# Mutating a minibinder against a Sphingomonas DUF4168 protein

The target is a DUF4168 domain-containing protein from an unclassified Sphingomonas.

Target sequence: MAMTKCLIGPAAAFSAVVWPAAIPAQDAPLNPSYSQRDIHQYASALFEILAVRRVADGRLKAAPAAERPLIQRQAQTAMTTILAKHGLDEASFNRITAEVQRRPALRRDVRQQVMREGVGF

Starting binder: MILPHRSALGYLFDLLTQDGASPRARRRLRRYFRRVDRANPGAAGFTPRERREYREILREIAA

A model of the two together, with the target as the first chain:
């Protein structure tokens, strides 16, 4: 047992090291990739928002200044409804938009989904 | 604000082209979006012909 005290010291230090297998499991993404469902919801919402914005922009070009706040409010309400339909809200949609601009891997995933959905638009 | 101070088509263009679309594919996509906007002011969606042309452009971008 006296020999184990000396041997235990080095072995205990080595055994106290967090195992690499635990590190890979604890190596969950610090900037997690959005799920395929998240990317699908974002891309689908983007196409519907595009449609609302084209209609609203056309109406704004033709409208008297007094009517523009109403047209903008109606468009904003329609876009918020579209986001909710896809399980998003304004904050989460805008966050994904910002992240897409910063993160090339996410941008690639979103672009691929947008290209897939361009047929159904 | 949802896409504040941004054209939604402009964002879509950047998303599709930012990471290496050829100059030809970028020109075709820009010309396409300009034509769609001009032909369909205030309209939603694409016509079937427009969807086919868009899909062809997307294939060039993906290549």
């Amino acid at each position: 047992m006296a020999m184990t005290k000396c041997l235990i010291g080095p072995a205990a230090a080595f055994s106290a090291v967090v195992w690499p297998a635990a590190i890979p499991a604890q190596d969950a993404p610090l900037n997690p990739s959005y799920s395929q469902r998240d990317i699908h919801q974002y891309a689908s919402a983007l196409f519907e928002i595009l449609a609302v914005r084209r209609v609203a922009d056309g109406r704004l070009k033709a409208a008297p200044a007094a009517e523009r706040p109403l047209i903008q409010r109606q468009a904003q309400t329609a876009m918020t409804t579209i986001l909710a339909k896809h399980g998003l809200d304004e904050a989460s949609f805008n966050r994904i938009t910002a992240e897409v601009q910063r993160r090339p891997a996410l941008r690639r995933d979103v672009r691929q989904q947008v290209m897939r959905e361009g047929v159904g638009f | 604000m949802i896409l504040p101070h941004r054209s939604a088509l402009g964002y879509l263009f950047d998303l599709l082209t930012q990471d290496g679309a050829s100059p030809r594919a970028r020109r075709r996509l820009r010309r396409y979006f300009r034509r769609v906007d001009r032909a369909n002011p205030g309209a939603a969606g694409f016509t079937p012909r427009e969807r086919r042309e868009y899909r062809e452009i997307l294939r060039e971008i993906a290549a």

Every structure and outcome here is a computer's prediction of the interface, not a laboratory measurement.

## 1. R6K and Q18R

Q: Do R6K and Q18R together improve predicted binding?

A: Yes. In the binder's first loop, Arg6 made a backbone hydrogen bond to target Arg53, whereas Lys6 only grazes Arg53 and Asp57. Binder Arg18, also in a loop, packs on target Arg107 as Gln18 did, despite their like charges. Binder Ile2 gains contact with target Thr80. Neither mutation can be credited alone, and this mutant becomes the parent sequence.

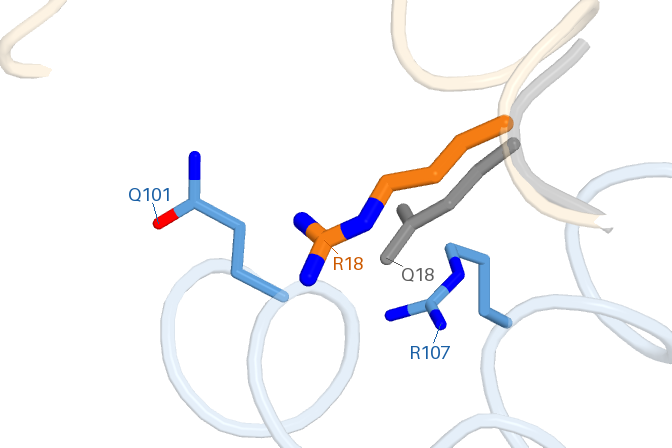
Q18R with target Gln101 and Arg107, showing the old side chain in gray, the new one in orange and target residues in blue. Throughout, dashed lines are the polar contacts of just the one model drawn; the description keeps to bonds found in a majority of the models.

## 2. L3I

Q: Say we engineer L3I into the binder. Gain, loss, or no real change in predicted binding?

A: Loss. Leu3, in the N-terminal loop, packs on target Ile49 and Phe93 and makes backbone hydrogen bonds to Arg53 and Asn94. Ile3 keeps only the Phe93 and Arg53 contacts, and binder Ile2 loses target Thr80. Isoleucine branches closer to the backbone, which may fit this site poorly. Leu3 stays.

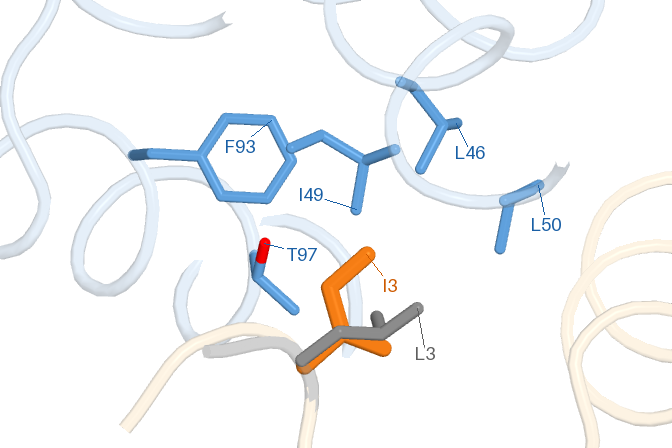
L3I with target Leu46, Ile49, Leu50, Phe93 and Thr97, the old binder overlaid on the new pose.

## 3. L9Y

Q: Would the L9Y mutant be a stronger or a weaker candidate for binding?

A: Weaker, the prediction suggests. In the binder's first helix, Leu9 packs on target Phe121. Tyr9 instead packs on and hydrogen-bonds to target Arg54. Binder Leu3 gains target Leu46, while Ile2 loses target Thr80. The bulky ring may be awkward here, though the contacts give no clear cause. The mutation is dropped.

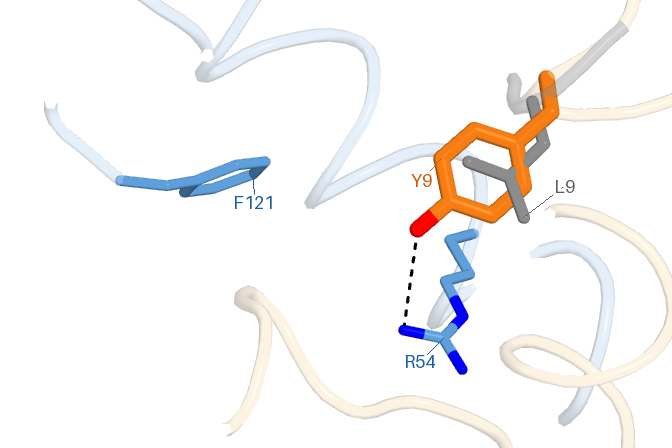
L9Y with target Arg54 and Phe121.

## 4. I2S and L3I

Q: Does combining I2S and L3I favor or disfavor predicted binding?

A: It strongly disfavors it. Binder Ile2 nestles among target Ile49, Gln76, Met79, Thr80, Leu83, Glu90 and Phe93. In the mutant, neither Ser2 nor Ile3 holds a steady contact, the pose shifts, and binder Met1 and His5 lose backbone hydrogen bonds. L3I alone costs less, so a small, polar serine in this largely hydrophobic pocket probably adds to the damage. Neither mutation is kept.

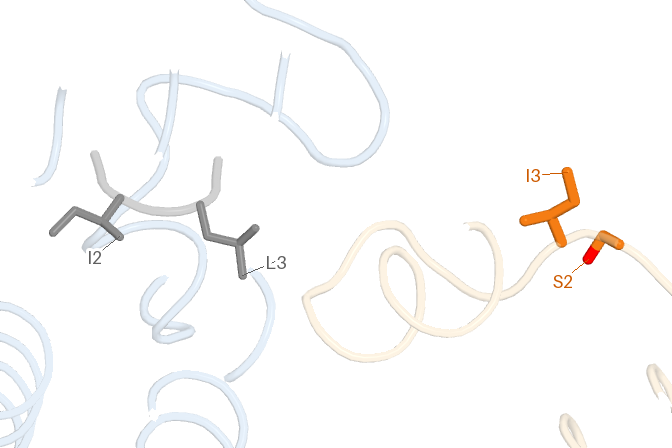
I2S and L3I, the old binder overlaid on the new pose, with no target residue close enough to draw.

## 5. S7M and D19Y

Q: Is the effect of S7M with D19Y on predicted affinity positive, negative, or null?

A: Strongly negative. In the parent sequence, loop residue Ser7 only brushes target Arg53 and Asp57, while loop residue Asp19 forms salt bridges with target Arg107 and Arg111. The mutant yields no reliable pose, so its contacts cannot be read. Losing the negative charge is a plausible cause, but S7M may share the blame. Both are discarded.

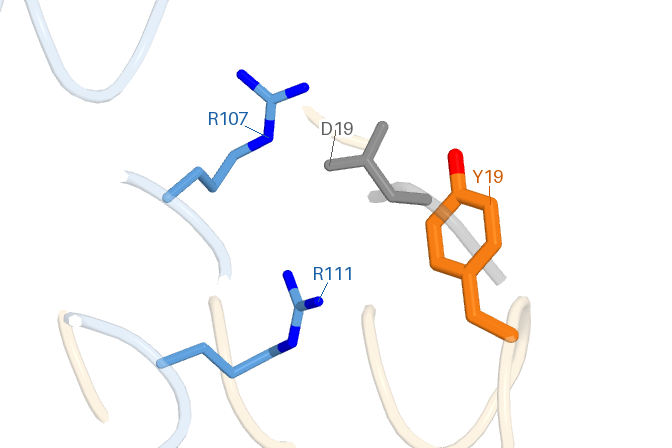
D19Y with target Arg107 and Arg111, the mutant overlaid on the earlier design's pose.

## 6. R55Y

Q: Suppose someone swaps in R55Y. Is that a predicted upgrade for binding?

A: No, more of a wash. Arg55, in the binder's third helix, hydrogen-bonds to the backbone of target Gly118. Tyr55 packs against that glycine instead, apparently an even trade. The parent sequence keeps Arg55.

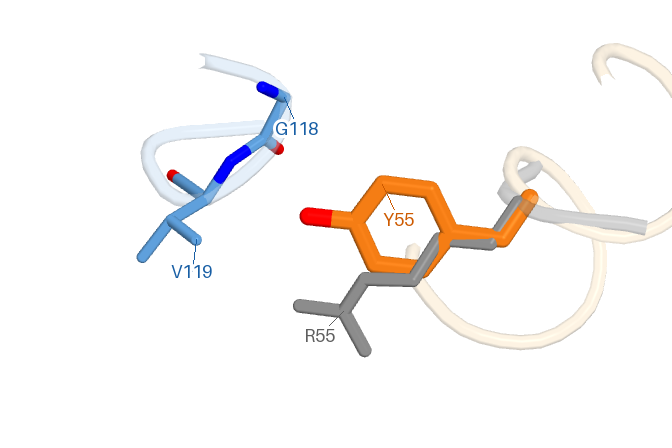
R55Y with target Gly118 and Val119.

## 7. L9D

Q: Does L9D improve predicted binding?

A: Yes. Binder position 9 gives up its packing on target Phe121 for a salt bridge with target Arg54, while binder Asp37 loses its own bridge to that arginine. Tyr9 also reached Arg54 but fared worse than leucine, so a compact, negatively charged partner seems to be what helps. Asp9 joins the parent sequence.

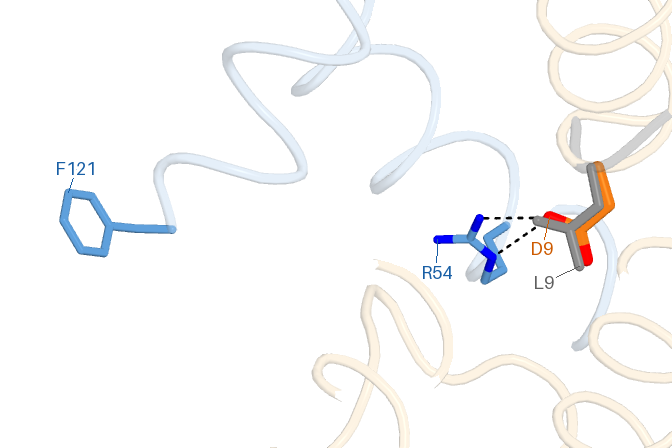
L9D with target Arg54 and Phe121.

## 8. R18H

Q: Say we introduce R18H. Gain, loss, or no real change in predicted binding?

A: A large loss. In the current parent sequence, Arg18 packs on target Arg107 and hydrogen-bonds to the backbone of target Gln101. His18 packs on and hydrogen-bonds to Arg107 but misses Gln101. Binder Leu15 and Asp19 also lose their hydrogen bond and salt bridge, respectively, to target Arg111. Arginine's reach may hold this stretch in place, and it stays.

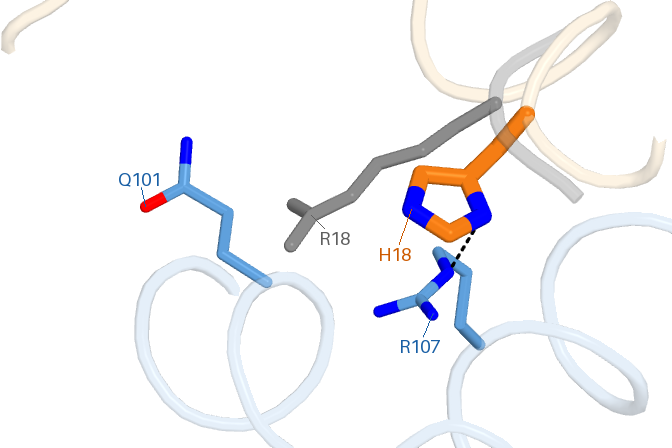
R18H with target Gln101 and Arg107.

## 9. F46R and L58F

Q: Would a mutant with F46R and L58F be a stronger or a weaker candidate?

A: Much weaker, as modelled. Binder loop residue Phe46 lightly touches target Arg54, and Arg46 puts a like charge beside it. In the third helix, Phe58 packs on target Met115 as Leu58 did, and binder Leu16 gains target Arg111. Repulsion or crowding could be responsible, but the two mutations cannot be separated. Neither is retained.

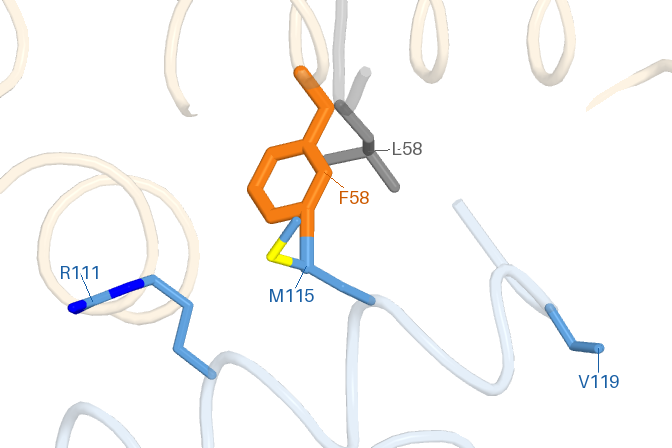
L58F with target Arg111, Met115 and Val119.

## 10. H5A

Q: Does H5A favor or disfavor predicted binding?

A: Neither, it seems. This binder loop position hydrogen-bonds to target Arg53 through its backbone, which alanine can do as well as histidine. The side chain appears to matter little, and the parent sequence is unchanged.

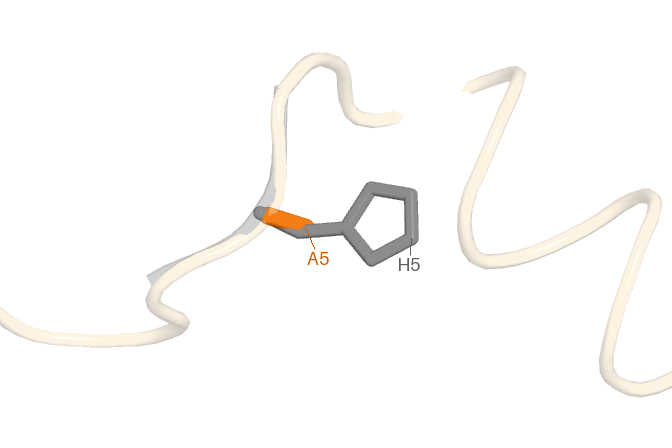
H5A, the old binder overlaid on the new pose, with no target residue close enough to draw.

## 11. L3A

Q: Is the effect of L3A on predicted affinity positive, negative, or null?

A: Strongly negative. Binder Ala3 contacts target Asn94 and Thr97 but loses leucine's packing on Ile49 and Phe93. Binder Pro4 takes over the backbone hydrogen bond to target Arg53, and Ile2 loses target Ile49 and Thr80. A methyl group is probably too small to fill the site and steady the loop. Leu3 remains.

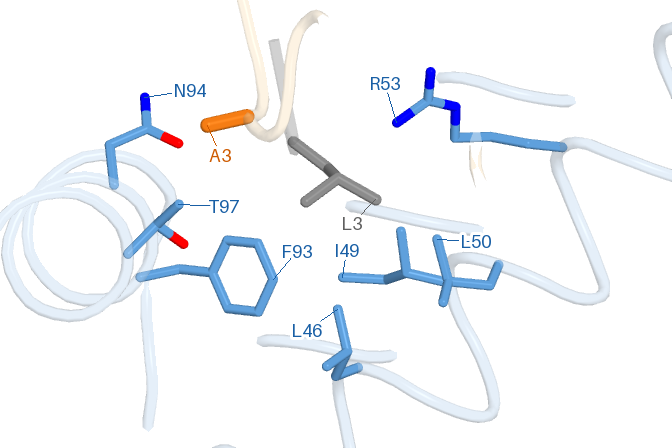
L3A with target Leu46, Ile49, Leu50, Arg53, Phe93, Asn94 and Thr97.

## 12. L16V

Q: Suppose someone swaps in L16V. Is that a predicted upgrade?

A: No, a large downgrade. Leu16, in the binder's first helix, packs on target Met115, whereas Val16 merely skims target Arg111. Valine is likely too short to reach the methionine, and it is also less suited to helices. The mutation is set aside.

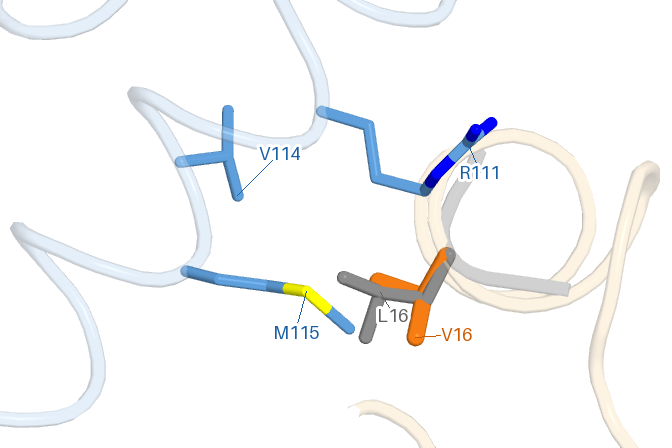
L16V with target Arg111, Val114 and Met115.

## 13. Y32F

Q: Does Y32F improve predicted binding?

A: Yes. Neither Tyr32 nor Phe32, in the binder's second helix, touches the target consistently, so the contacts do not explain the gain. Removing the hydroxyl might help the binder's own packing. Phe32 enters the parent sequence.

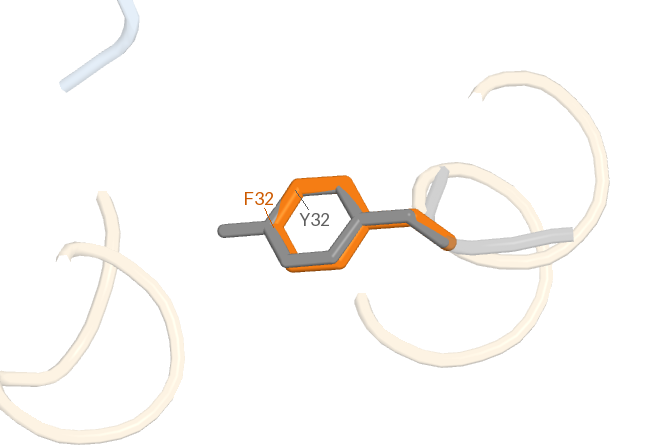
Y32F, with no target residue close enough to draw.

## 14. R18P

Q: Say we engineer in R18P. Gain, loss, or no real change in predicted binding?

A: A large loss. Binder Pro18 gives up arginine's contacts with target Gln101 and Arg107 and only grazes Arg111. The pose shifts, and binder Leu15 loses its packing on target Arg111 and Val114. Proline lacks arginine's reach and may also distort the end of the first helix. Arg18 is kept.

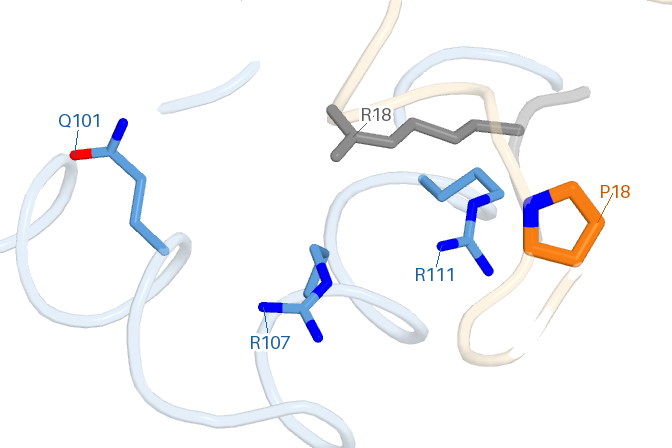
R18P with target Gln101, Arg107 and Arg111.

## 15. L3F

Q: Would the L3F mutant be a stronger or a weaker candidate?

A: Neither; it is predicted to be about equivalent. Binder Phe3 keeps leucine's contacts and adds packing on target Leu50, Arg53 and Thr97. However, binder Ile2 loses target Ile49 and Gln76, and Ala8 loses target Arg54. The ring seems to fit at its neighbors' expense, and Leu3 stays.

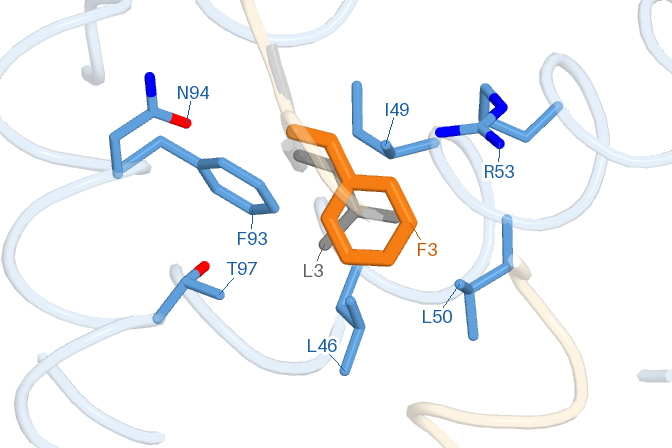
L3F with target Leu46, Ile49, Leu50, Arg53, Phe93, Asn94 and Thr97.

## 16. R18N and A62V

Q: Does pairing R18N with A62V favor or disfavor predicted binding?

A: It disfavors it. Binder Asn18 still packs on target Arg107 and gains a backbone hydrogen bond to Arg111, but loses Gln101. Binder Asp19 stops packing on Arg107. In the third helix, Val62 packs on target Met115, which Ala62 scarcely reached. The loss fits the other replacements of Arg18, though A62V may contribute. Both are dropped.

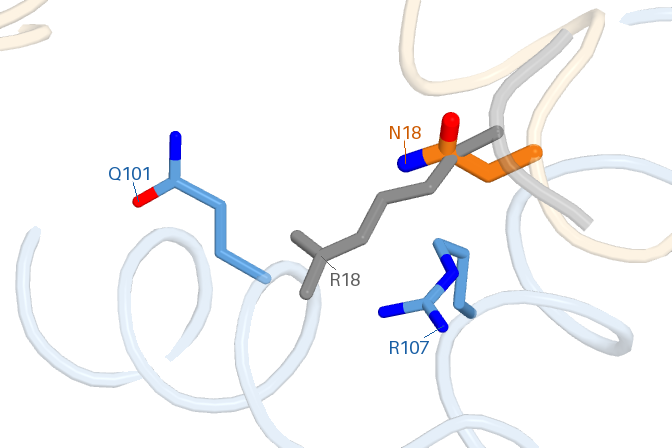
R18N with target Gln101 and Arg107.

## 17. A43F

Q: Is the effect of A43F on predicted affinity positive, negative, or null?

A: Negative. Ala43, in the loop between the binder's second and third helices, makes a backbone hydrogen bond to target Arg54. Phe43 loses it and only brushes Arg54 and Val55, while binder Asp19 stops packing on target Arg107. The large ring may displace the loop. Ala43 stays.

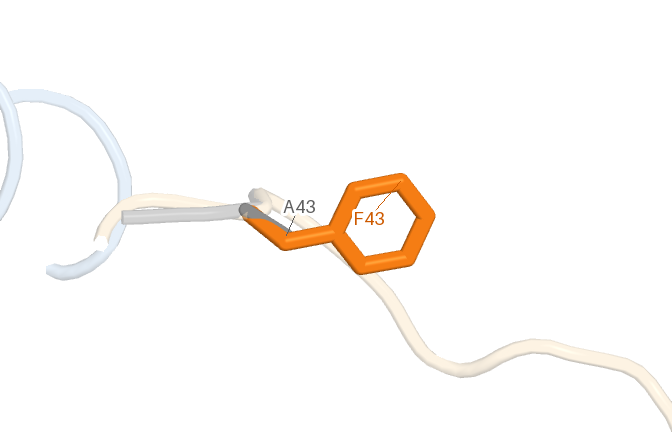
A43F, the old binder overlaid on the new pose, with no target residue close enough to draw.

## The resulting design

The best design carries R6K, L9D, Q18R and Y32F. It is predicted to bind far better than the starting binder, with a confidently modelled interface.

Final binder: MILPHKSADGYLFDLLTRDGASPRARRRLRRFFRRVDRANPGAAGFTPRERREYREILREIAA

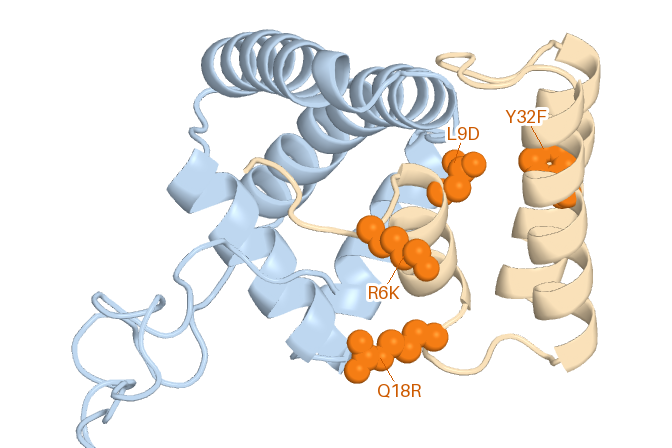
The whole final complex, with the target in pale blue, the binder in pale orange and side chains that differ from the start as orange spheres.

## What this target wants

The predictions favor a hydrophobic anchor at the binder's N-terminus. Ile2 fills the pocket around target Met79, Leu83 and Phe93. Position 3 needs leucine or phenylalanine against target Ile49 and Phe93, rather than isoleucine or alanine.

Along the first helix, binder Tyr11, Leu12 and Leu15, all untested, meet target Tyr42, Leu50 and Val114, respectively. Binder Leu16 joins Leu58 and Ile61 on target Met115, and leucine's length is favored over valine at position 16.

The target's arginines are paired with acidic binder residues: Asp9 with Arg54, and Asp19 with Arg107 and Arg111. Yet binder position 18 favors arginine despite the like charge nearby, perhaps because it reaches the backbone of target Gln101. Phenylalanine is preferred to tyrosine at binder position 32, while positions 5 and 55 tolerate the substitutions tried.

The predictions argue against shrinking the hydrophobic anchors, replacing Arg18 with histidine or proline, and placing bulky rings at binder positions 9 or 43. Evidence from a double mutant also cautions against removing Asp19's charge.